Interviewer: The target is an SRPBCC domain-containing protein, with this sequence: MATFRVTTLVAAPPERAFATWTDLDRFPEWIGGVTGVTDRVGSIDQAGSRYTVKFGRMASPTEILAVERPWHIRTRFGNAILKGESDVRFAAEGGGTRIQQEFVTRGFISAIFGRIFAMGSYRGSFRGELETFRRLVEREAAESARLKPGQPEPGEAKPGEPKPRGE

The starting minibinder is: MSEEERLSEDEREFLLRIARDAYDVYVRAIRRIDRGEDVDEGIEHAITALLAIAIVRYLLRRYA

Co-folded model of the target and the binder:
């Protein structure tokens, strides 16, 4: 088993960051190699929901294991080559959102490949994807602010029902 | 029956990318060892890289 963690800070409230991160139709815009998402069953807001992420002809079936909008989504994904779980957490920070994603590989082969990703140039590819995501979500937030001049993103987005972080 | 598991062209290409990335890890690890910088970690990275390449070779031959 190997873990790999990435983090980014975006200038948008957690609800907007979560909505963009989980917008399956937008995956090709920021996730490298994704050409689309198919075979959707259920809602992104419901554990047990499934969808298939397509990388050209390669398929990565995905199941939502846990979700609590806008704070947390955990998924299981895999194909014949690489299997794992993604745990993504969103936290309000300084008027924006800190996003932490942890990948956990499943099985011996996936663990070895995961270590290569952590050691190799794929780390740079992940940084590029996260930068693209940041620009995407911040552009969307800026457009919303133009529709409501003078109203920043809600500074009280965190008064909702945050999950306990110390499980 | 679903026992006929073969690699798609995209899966094959993905494996070859992993092998290329592992080669880069190996080269950097050897350079660290040669310079005497964090030699134990360099050896670990080199071994991991060779193992990844061997796994890619195995999968490409097994499921081609």
């Amino acid at each position: 088993m190997a873990t790999f963690r990435v983090t980014t800070l975006v200038a948008a409230p957690p609800e907007r960051a979560f909505a963009t991160w989980t917008d399956l139709d937008r995956f090709p815009e920021w996730i490298g190699g994704v050409t689309g998402v198919t075979d959707r069953v259920g809602s992104i807001d419901q554990a047990g929901s499934r969808y298939t992420v397509k990388f050209g002809r390669m398929a990565s079936p995905t199941e939502i294991l846990a979700v609590e909008r806008p704070w947390h989504i955990r998924t299981r994904f895999g194909n014949a080559i690489l299997k794992g779980e993604s745990d993504v957490r969103f936290a309000a920070e300084g008027g924006g959102t800190r996003i932490q994603q942890e990948f956990v590989t499943r099985g011996f082969i996936s663990a070895i490949f995961g270590r290569i990703f952590a050691m190799g140039s794929y780390r740079g590819s992940f940084r590029g994807e996260l930068e693209t995501f940041r620009r995407l979500v911040e552009r969307e937030a800026a457009e919303s602010a133009r529709l409501k001049p003078g109203q920043p993103e809600p500074g009280e987005a965190k008064p909702g029902e945050p999950k306990p972080r110390g499980e | 029956m679903s026992e006929e598991e073969r690699l798609s062209e995209d899966e094959r290409e993905f494996l070859l990318r992993i092998a290329r990335d592992a080669y880069d890890v190996y080269v950097r690890a050897i350079r660290r060892i040669d310079r005497g910088e964090d030699v134990d970690e360099g050896i670990e990275h080199a071994i991991t890289a060779l193992l990844a390449i061997a796994i890619v070779r195995y999968l490409l031959r097994r499921y081609a």

Everything said here about structures and binding is computed, not measured.

Does Ile55Trp weaken the binder's interaction with the target?

Designer: Yes, the predicted interaction is far weaker. Ile55, in the binder's second helix, sits against the target's Ile109, Ile112 and Phe113. With tryptophan there, no reliable binding arrangement emerges, perhaps because its rings are too bulky for that hydrophobic patch.

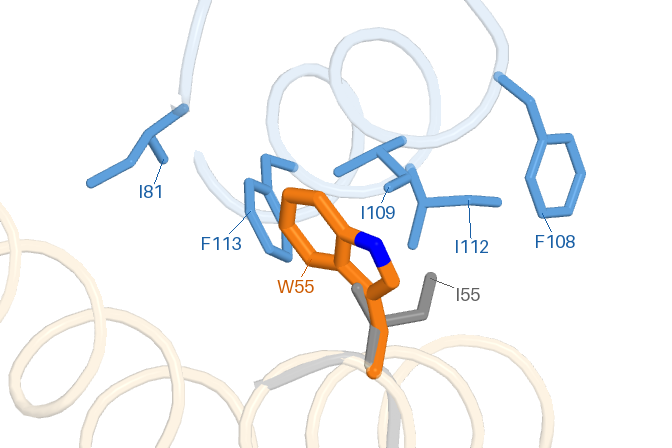
Ile55Trp is shown with the old side chain gray, the new one orange, and target Ile81, Phe108, Ile109, Ile112 and Phe113 blue. Throughout, dashed lines are the polar contacts of just the one model drawn; the text follows the consensus of the predictions, so the two can differ.

Interviewer: Where does the mutant with Leu7Phe, Ile18Tyr and Ala49Val stand relative to the current lead?

Designer: Far behind in predicted binding. Ile18, in the first helix, originally meets target Phe113 and Phe117, while binder Leu7 and Ala49 only graze the target. The mutant cannot be placed confidently. Each mutation adds bulk, but none can be blamed individually.

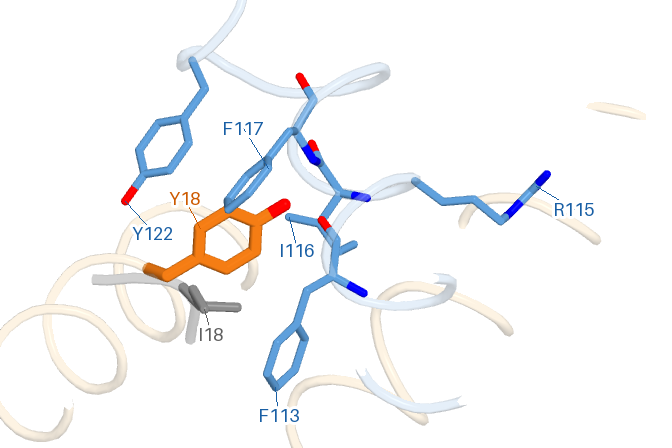
Ile18Tyr appears with target Phe113, Arg115, Ile116, Phe117 and Tyr122.

Interviewer: Does binding get worse or better with Ala22Met?

Designer: Much worse, the prediction says. Ala22 in the first helix rests against target Ile116, and the mutant has no dependable placement. A small side chain may be what lets the helix approach closely.

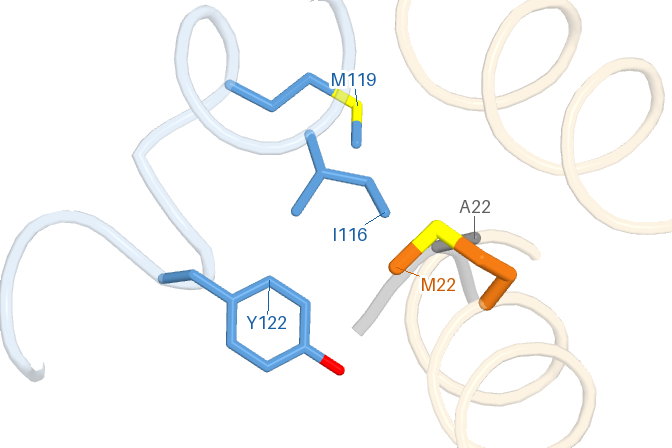
Ala22Met is drawn with target Ile116, Met119 and Tyr122.

Interviewer: True or false: Asp10Lys, Asp21Asn and Leu51Val together make a weaker binder.

Designer: True, it is predicted to weaken. Binder Asp10 hydrogen-bonds to the backbone of target Arg57 and Met58, Asp21 brushes target Ile116, and Leu51 touches target Ile112. The mutant's position is uncertain. Lysine cannot accept hydrogen bonds as aspartate does, though the other mutations could matter too.

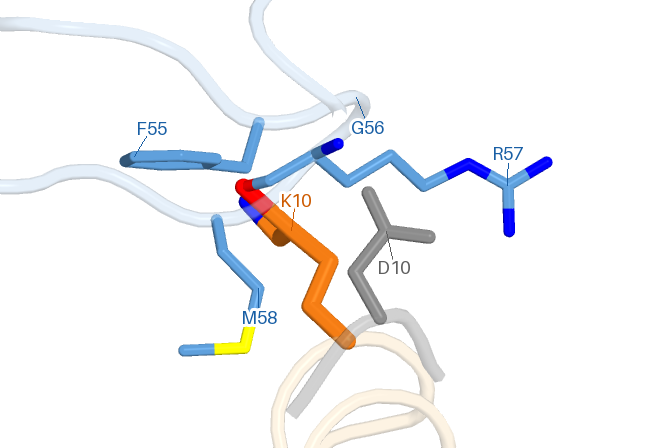
Asp10Lys appears with target Phe55, Gly56, Arg57 and Met58.

Interviewer: Does Leu51Tyr weaken the interaction?

Designer: Yes, the modelled interaction weakens. Leucine on the second helix offers target Ile112 a nonpolar partner, while tyrosine yields no trustworthy complex. Its rigid ring and polar tip may suit that spot less well.

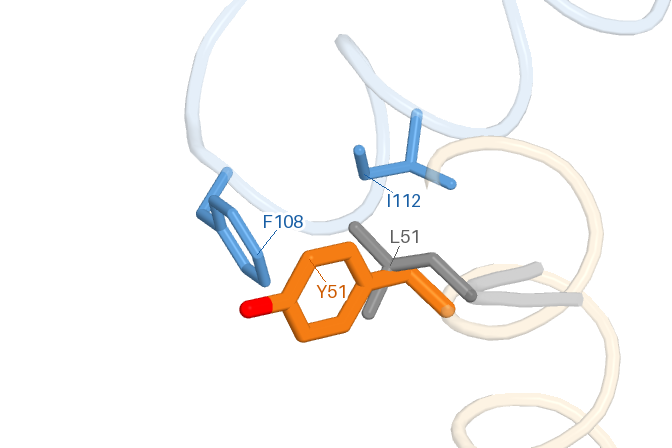
Leu51Tyr is shown with target Phe108 and Ile112.

Interviewer: Where does Leu15Asn stand against the current lead?

Designer: Far behind, as predicted binding goes. Leu15 in the first helix lies against target Ile81 and Phe113, and the mutant finds no convincing fit. Polar asparagine is probably a poor match for those greasy side chains.

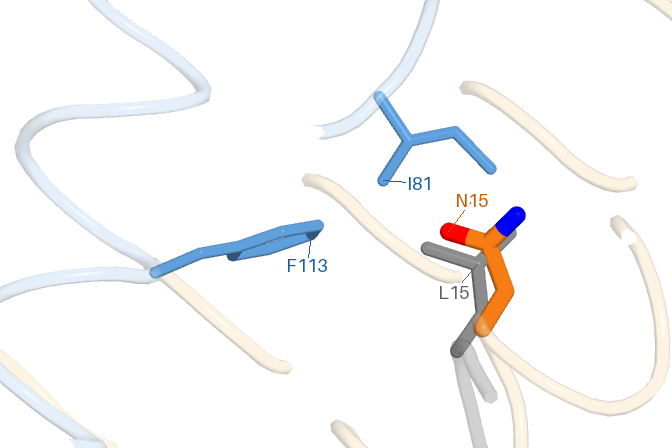
Leu15Asn is drawn with target Ile81 and Phe113.

Interviewer: Is binding worse or better with Tyr63Gly?

Designer: Better, according to the prediction, so this mutant replaces the starting design as the current lead. Position 63 lies near the end of the binder's second helix. Neither tyrosine nor glycine touches the target consistently, so the contacts don't explain the gain.

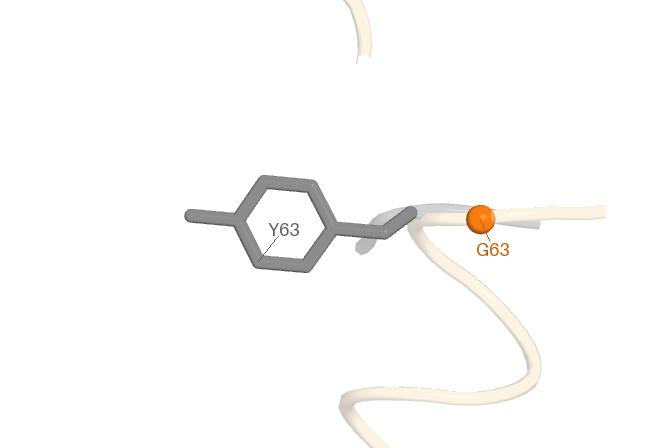
Tyr63Gly is shown with no target residue close enough to draw.

Interviewer: True or false: adding Asp21Val makes a weaker binder.

Designer: True, it is expected to be far weaker. In the current lead, Asp21 on the first helix touches and hydrogen-bonds to target Tyr122. Valine meets target Ile116 instead. Binder Phe14 also gains target Phe117, and binder Thr48 gains target Ile116, but the added packing apparently cannot replace the polar contact.

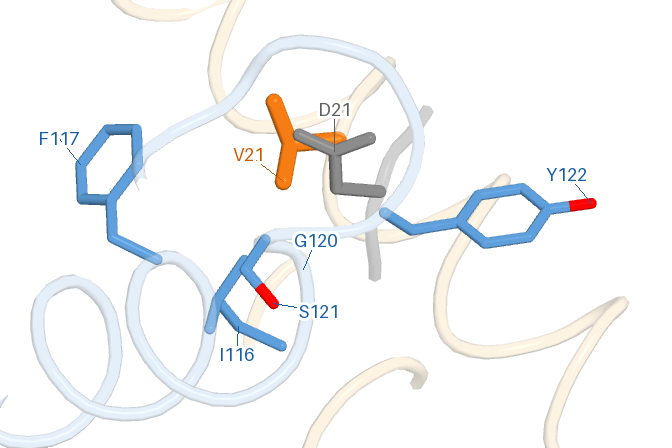
Asp21Val appears with target Ile116, Phe117, Gly120, Ser121 and Tyr122.

Interviewer: Does Ile18Arg weaken the interaction?

Designer: Yes, predicted binding falls sharply. Arginine still reaches target Phe113, as isoleucine does, but binder Leu15 and Leu59 lose that ring, and binder Glu11 loses target Ile81. Although binder Thr48 gains target Ile116, a charge in this hydrophobic patch seems to disturb the surrounding fit.

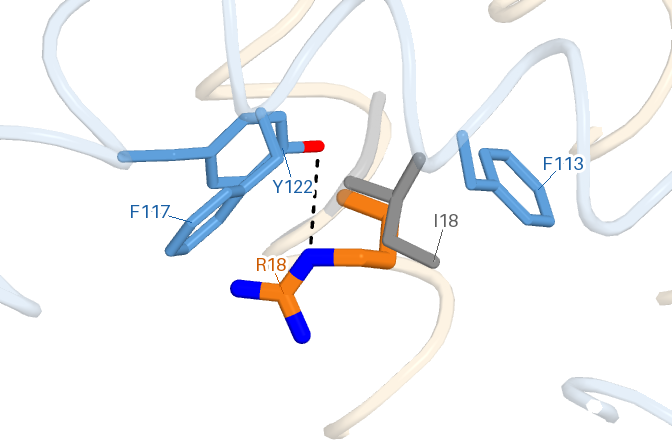
Ile18Arg is drawn with target Phe113, Phe117 and Tyr122.

Interviewer: How does the combination of Ser8Val, Asp10Trp and His45Leu compare with the current lead?

Designer: Its computed binding is far behind. In the lead, loop residue Ser8 skims target Arg57 and Met58, Asp10 hydrogen-bonds to that arginine's backbone, and His45 meets target Met119. Making them all hydrophobic leaves no credible arrangement. Losing the aspartate's hydrogen bond is again a possible cause, though not an isolated one.

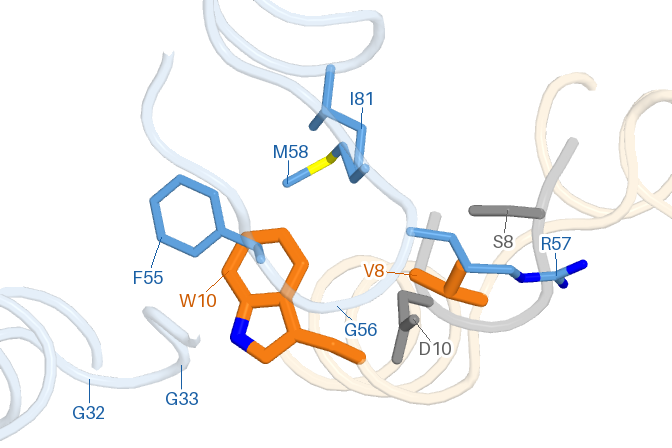
Asp10Trp and Ser8Val appear with target Gly32, Gly33, Phe55, Gly56, Arg57, Met58 and Ile81.

Interviewer: Does binding get worse or better with Leu59Met?

Designer: Better, by prediction, and it joins Tyr63Gly in the current lead. Leu59 on the second helix touches target Phe113. Methionine keeps that contact and also reaches target Ile81, while binder Phe14 gains target Phe117. A longer, flexible nonpolar chain may follow this surface more easily.

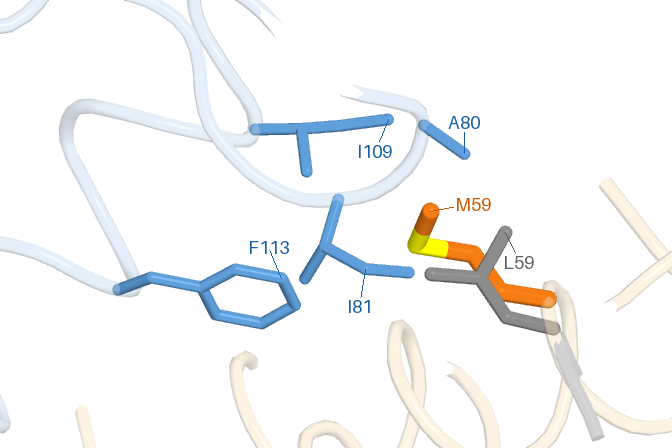
Leu59Met is shown with target Ala80, Ile81, Ile109 and Phe113.

Interviewer: True or false: Met1Pro, Asp34Glu and Thr48Ile together weaken binding.

Designer: False, predicted binding strengthens, and all three are carried forward. Binder positions 1 and 34 have no lasting target contact before or after. Ile48 on the second helix meets target Arg115 and Met119, as threonine does, while binder Met59 loses target Ile81. Isoleucine may better suit methionine and the nonpolar stem of arginine, but the gain belongs to the set.

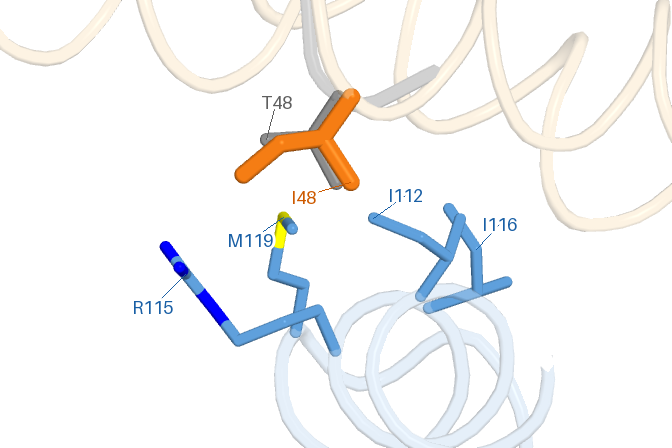
Thr48Ile is drawn with target Ile112, Arg115, Ile116 and Met119.

Interviewer: Does Arg17Gln weaken the interaction?

Designer: Yes, by a wide predicted margin. Arg17 on the first helix lies against target Tyr122 and hydrogen-bonds to target Ser125. Glutamine loses that bond and hardly reaches the tyrosine, and contacts also shift around target Arg57. Arginine's length and hydrogen-bonding tip probably both matter.

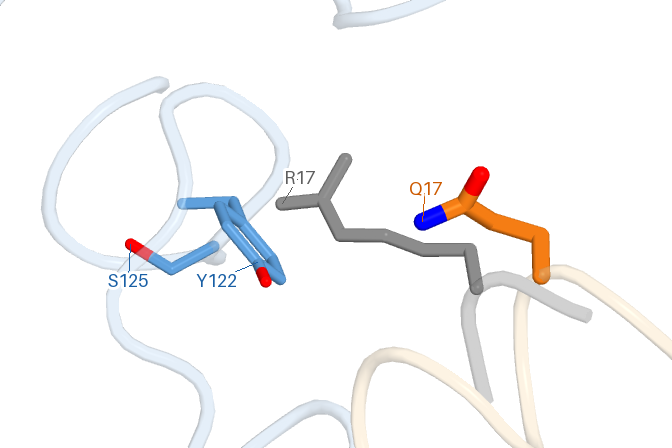
Arg17Gln appears with target Tyr122 and Ser125.

Interviewer: Where does the mutant with Ala22Met, Val25Tyr and Ala52Met stand?

Designer: Far behind the current lead in modelled binding. Beforehand, Ala22 touches target Ile116, Val25 touches target Met119, and Ala52 touches target Phe113 and Ile116. Afterwards, no placement is reliable. Crowding is plausible, but Ala22Met fares badly alone, so this says little about the other two.

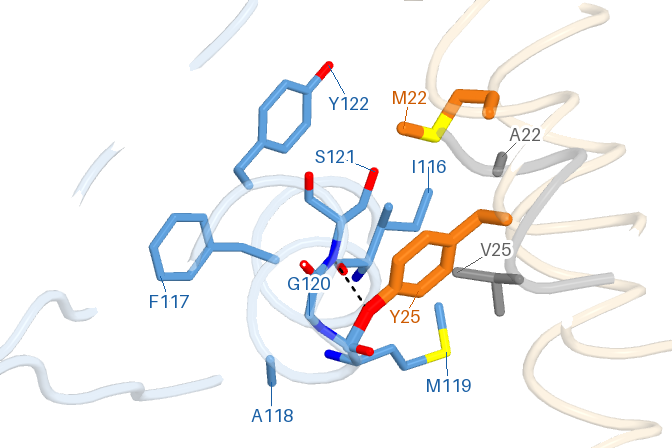
Val25Tyr and Ala22Met are shown with target residues Ile116 through Tyr122.

Interviewer: Is binding worse or better with Glu13Arg, Phe14Met and Gly42Ala?

Designer: It is predicted to be much worse. Phe14 on the first helix spans target Met58, Ile81, Leu82 and Phe117, whereas methionine retains only Met58 and Ile81. Contacts with target Gly56, Arg57 and Ile109 drop away elsewhere. Binder positions 13 and 42 make no regular contact either way, so the missing ring is the likeliest cause, though unproven.

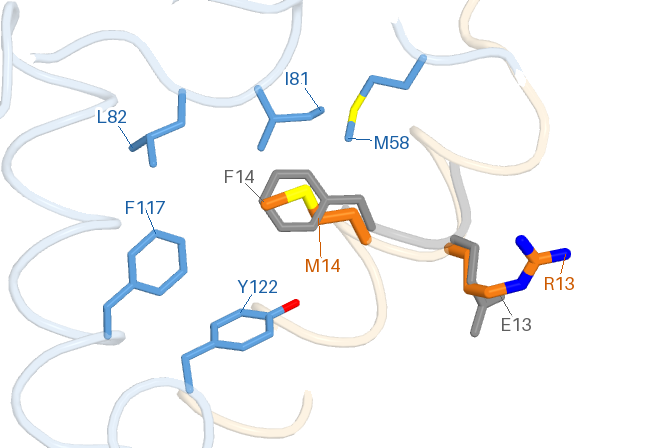
Phe14Met and Glu13Arg are drawn with target Met58, Ile81, Leu82, Phe117 and Tyr122.

Interviewer: True or false: Ser2Pro makes a weaker binder.

Designer: False; predicted binding barely shifts, and the current lead keeps serine. This position is in the binder's opening loop, where neither residue stays in touch with the target.

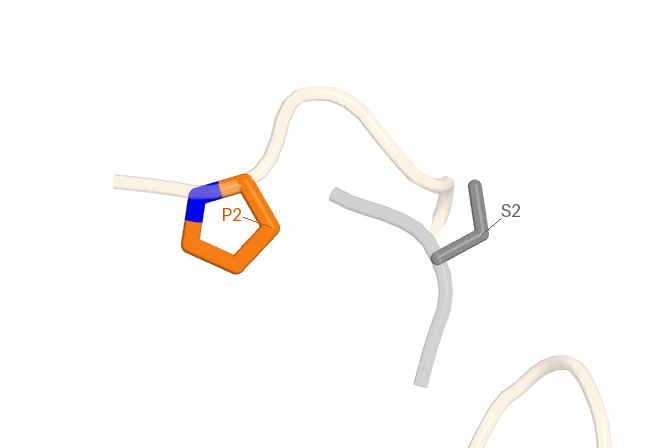
Ser2Pro appears with no target residue near enough to draw.

Interviewer: Does His45Trp weaken the interaction?

Designer: Yes, the computed interaction weakens, so histidine stays. Either ring on the second helix contacts target Met119. Elsewhere, binder Phe14 gains target Tyr122, and binder Met59 trades target Ile109 for Ile81. These shifts don't clearly explain the loss.

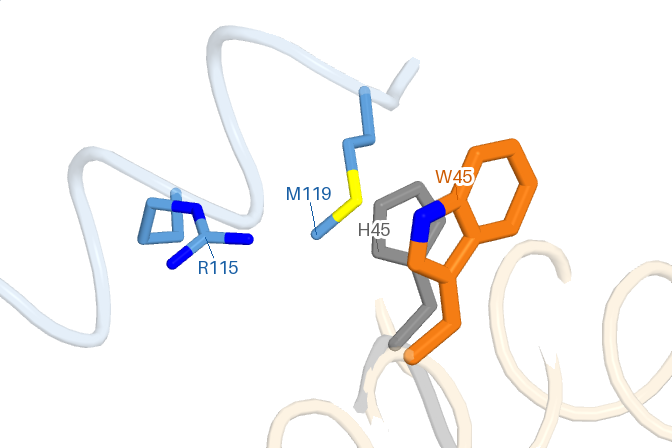
His45Trp is shown with target Arg115 and Met119.

Interviewer: Which design comes out best overall?

Designer: The one carrying Met1Pro, Asp34Glu, Thr48Ile, Leu59Met and Tyr63Gly. It is predicted to bind far better than the start, with a confidently modelled interface.

Its sequence is: PSEEERLSEDEREFLLRIARDAYDVYVRAIRRIERGEDVDEGIEHAIIALLAIAIVRYMLRRGA

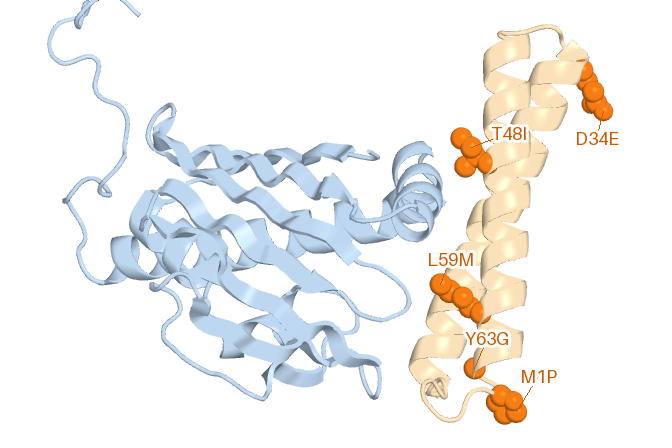
The whole final complex shows the target in pale blue, the binder in pale orange, and side chains that differ from the start as orange spheres.

Interviewer: What does this target want from a binder?

Designer: The predictions favor two helices presenting a hydrophobic face to target Ile81, Ile109, Ile112, Phe113, Ile116 and Phe117. On the binder, that means aromatic Phe14, aliphatic Leu15, Ile18, Leu51, Ile55 and Val56, flexible Met59, and small Ala22 and Ala52. Binder Val25, His45 and Ile48 cover target Met119. Support for positions 14, 25, 48 and 52 comes from combined mutations, and for 56 from contacts alone.

Around that face, they favor polar partners: Asp10 for the backbone of target Arg57, Arg17 for target Tyr122 and Ser125, and Asp21, which ends up against target Ser121. Binder Glu44 forms a salt bridge with target Arg115, and binder Arg28 hydrogen-bonds to the backbone of target Met119, though neither is tested by mutation.

They disfavor polar or charged replacements at binder positions 15 and 18, a long side chain at 22, bigger aromatic residues at 45, 51 and 55, and giving up the arginine at 17 or the aspartate at 21.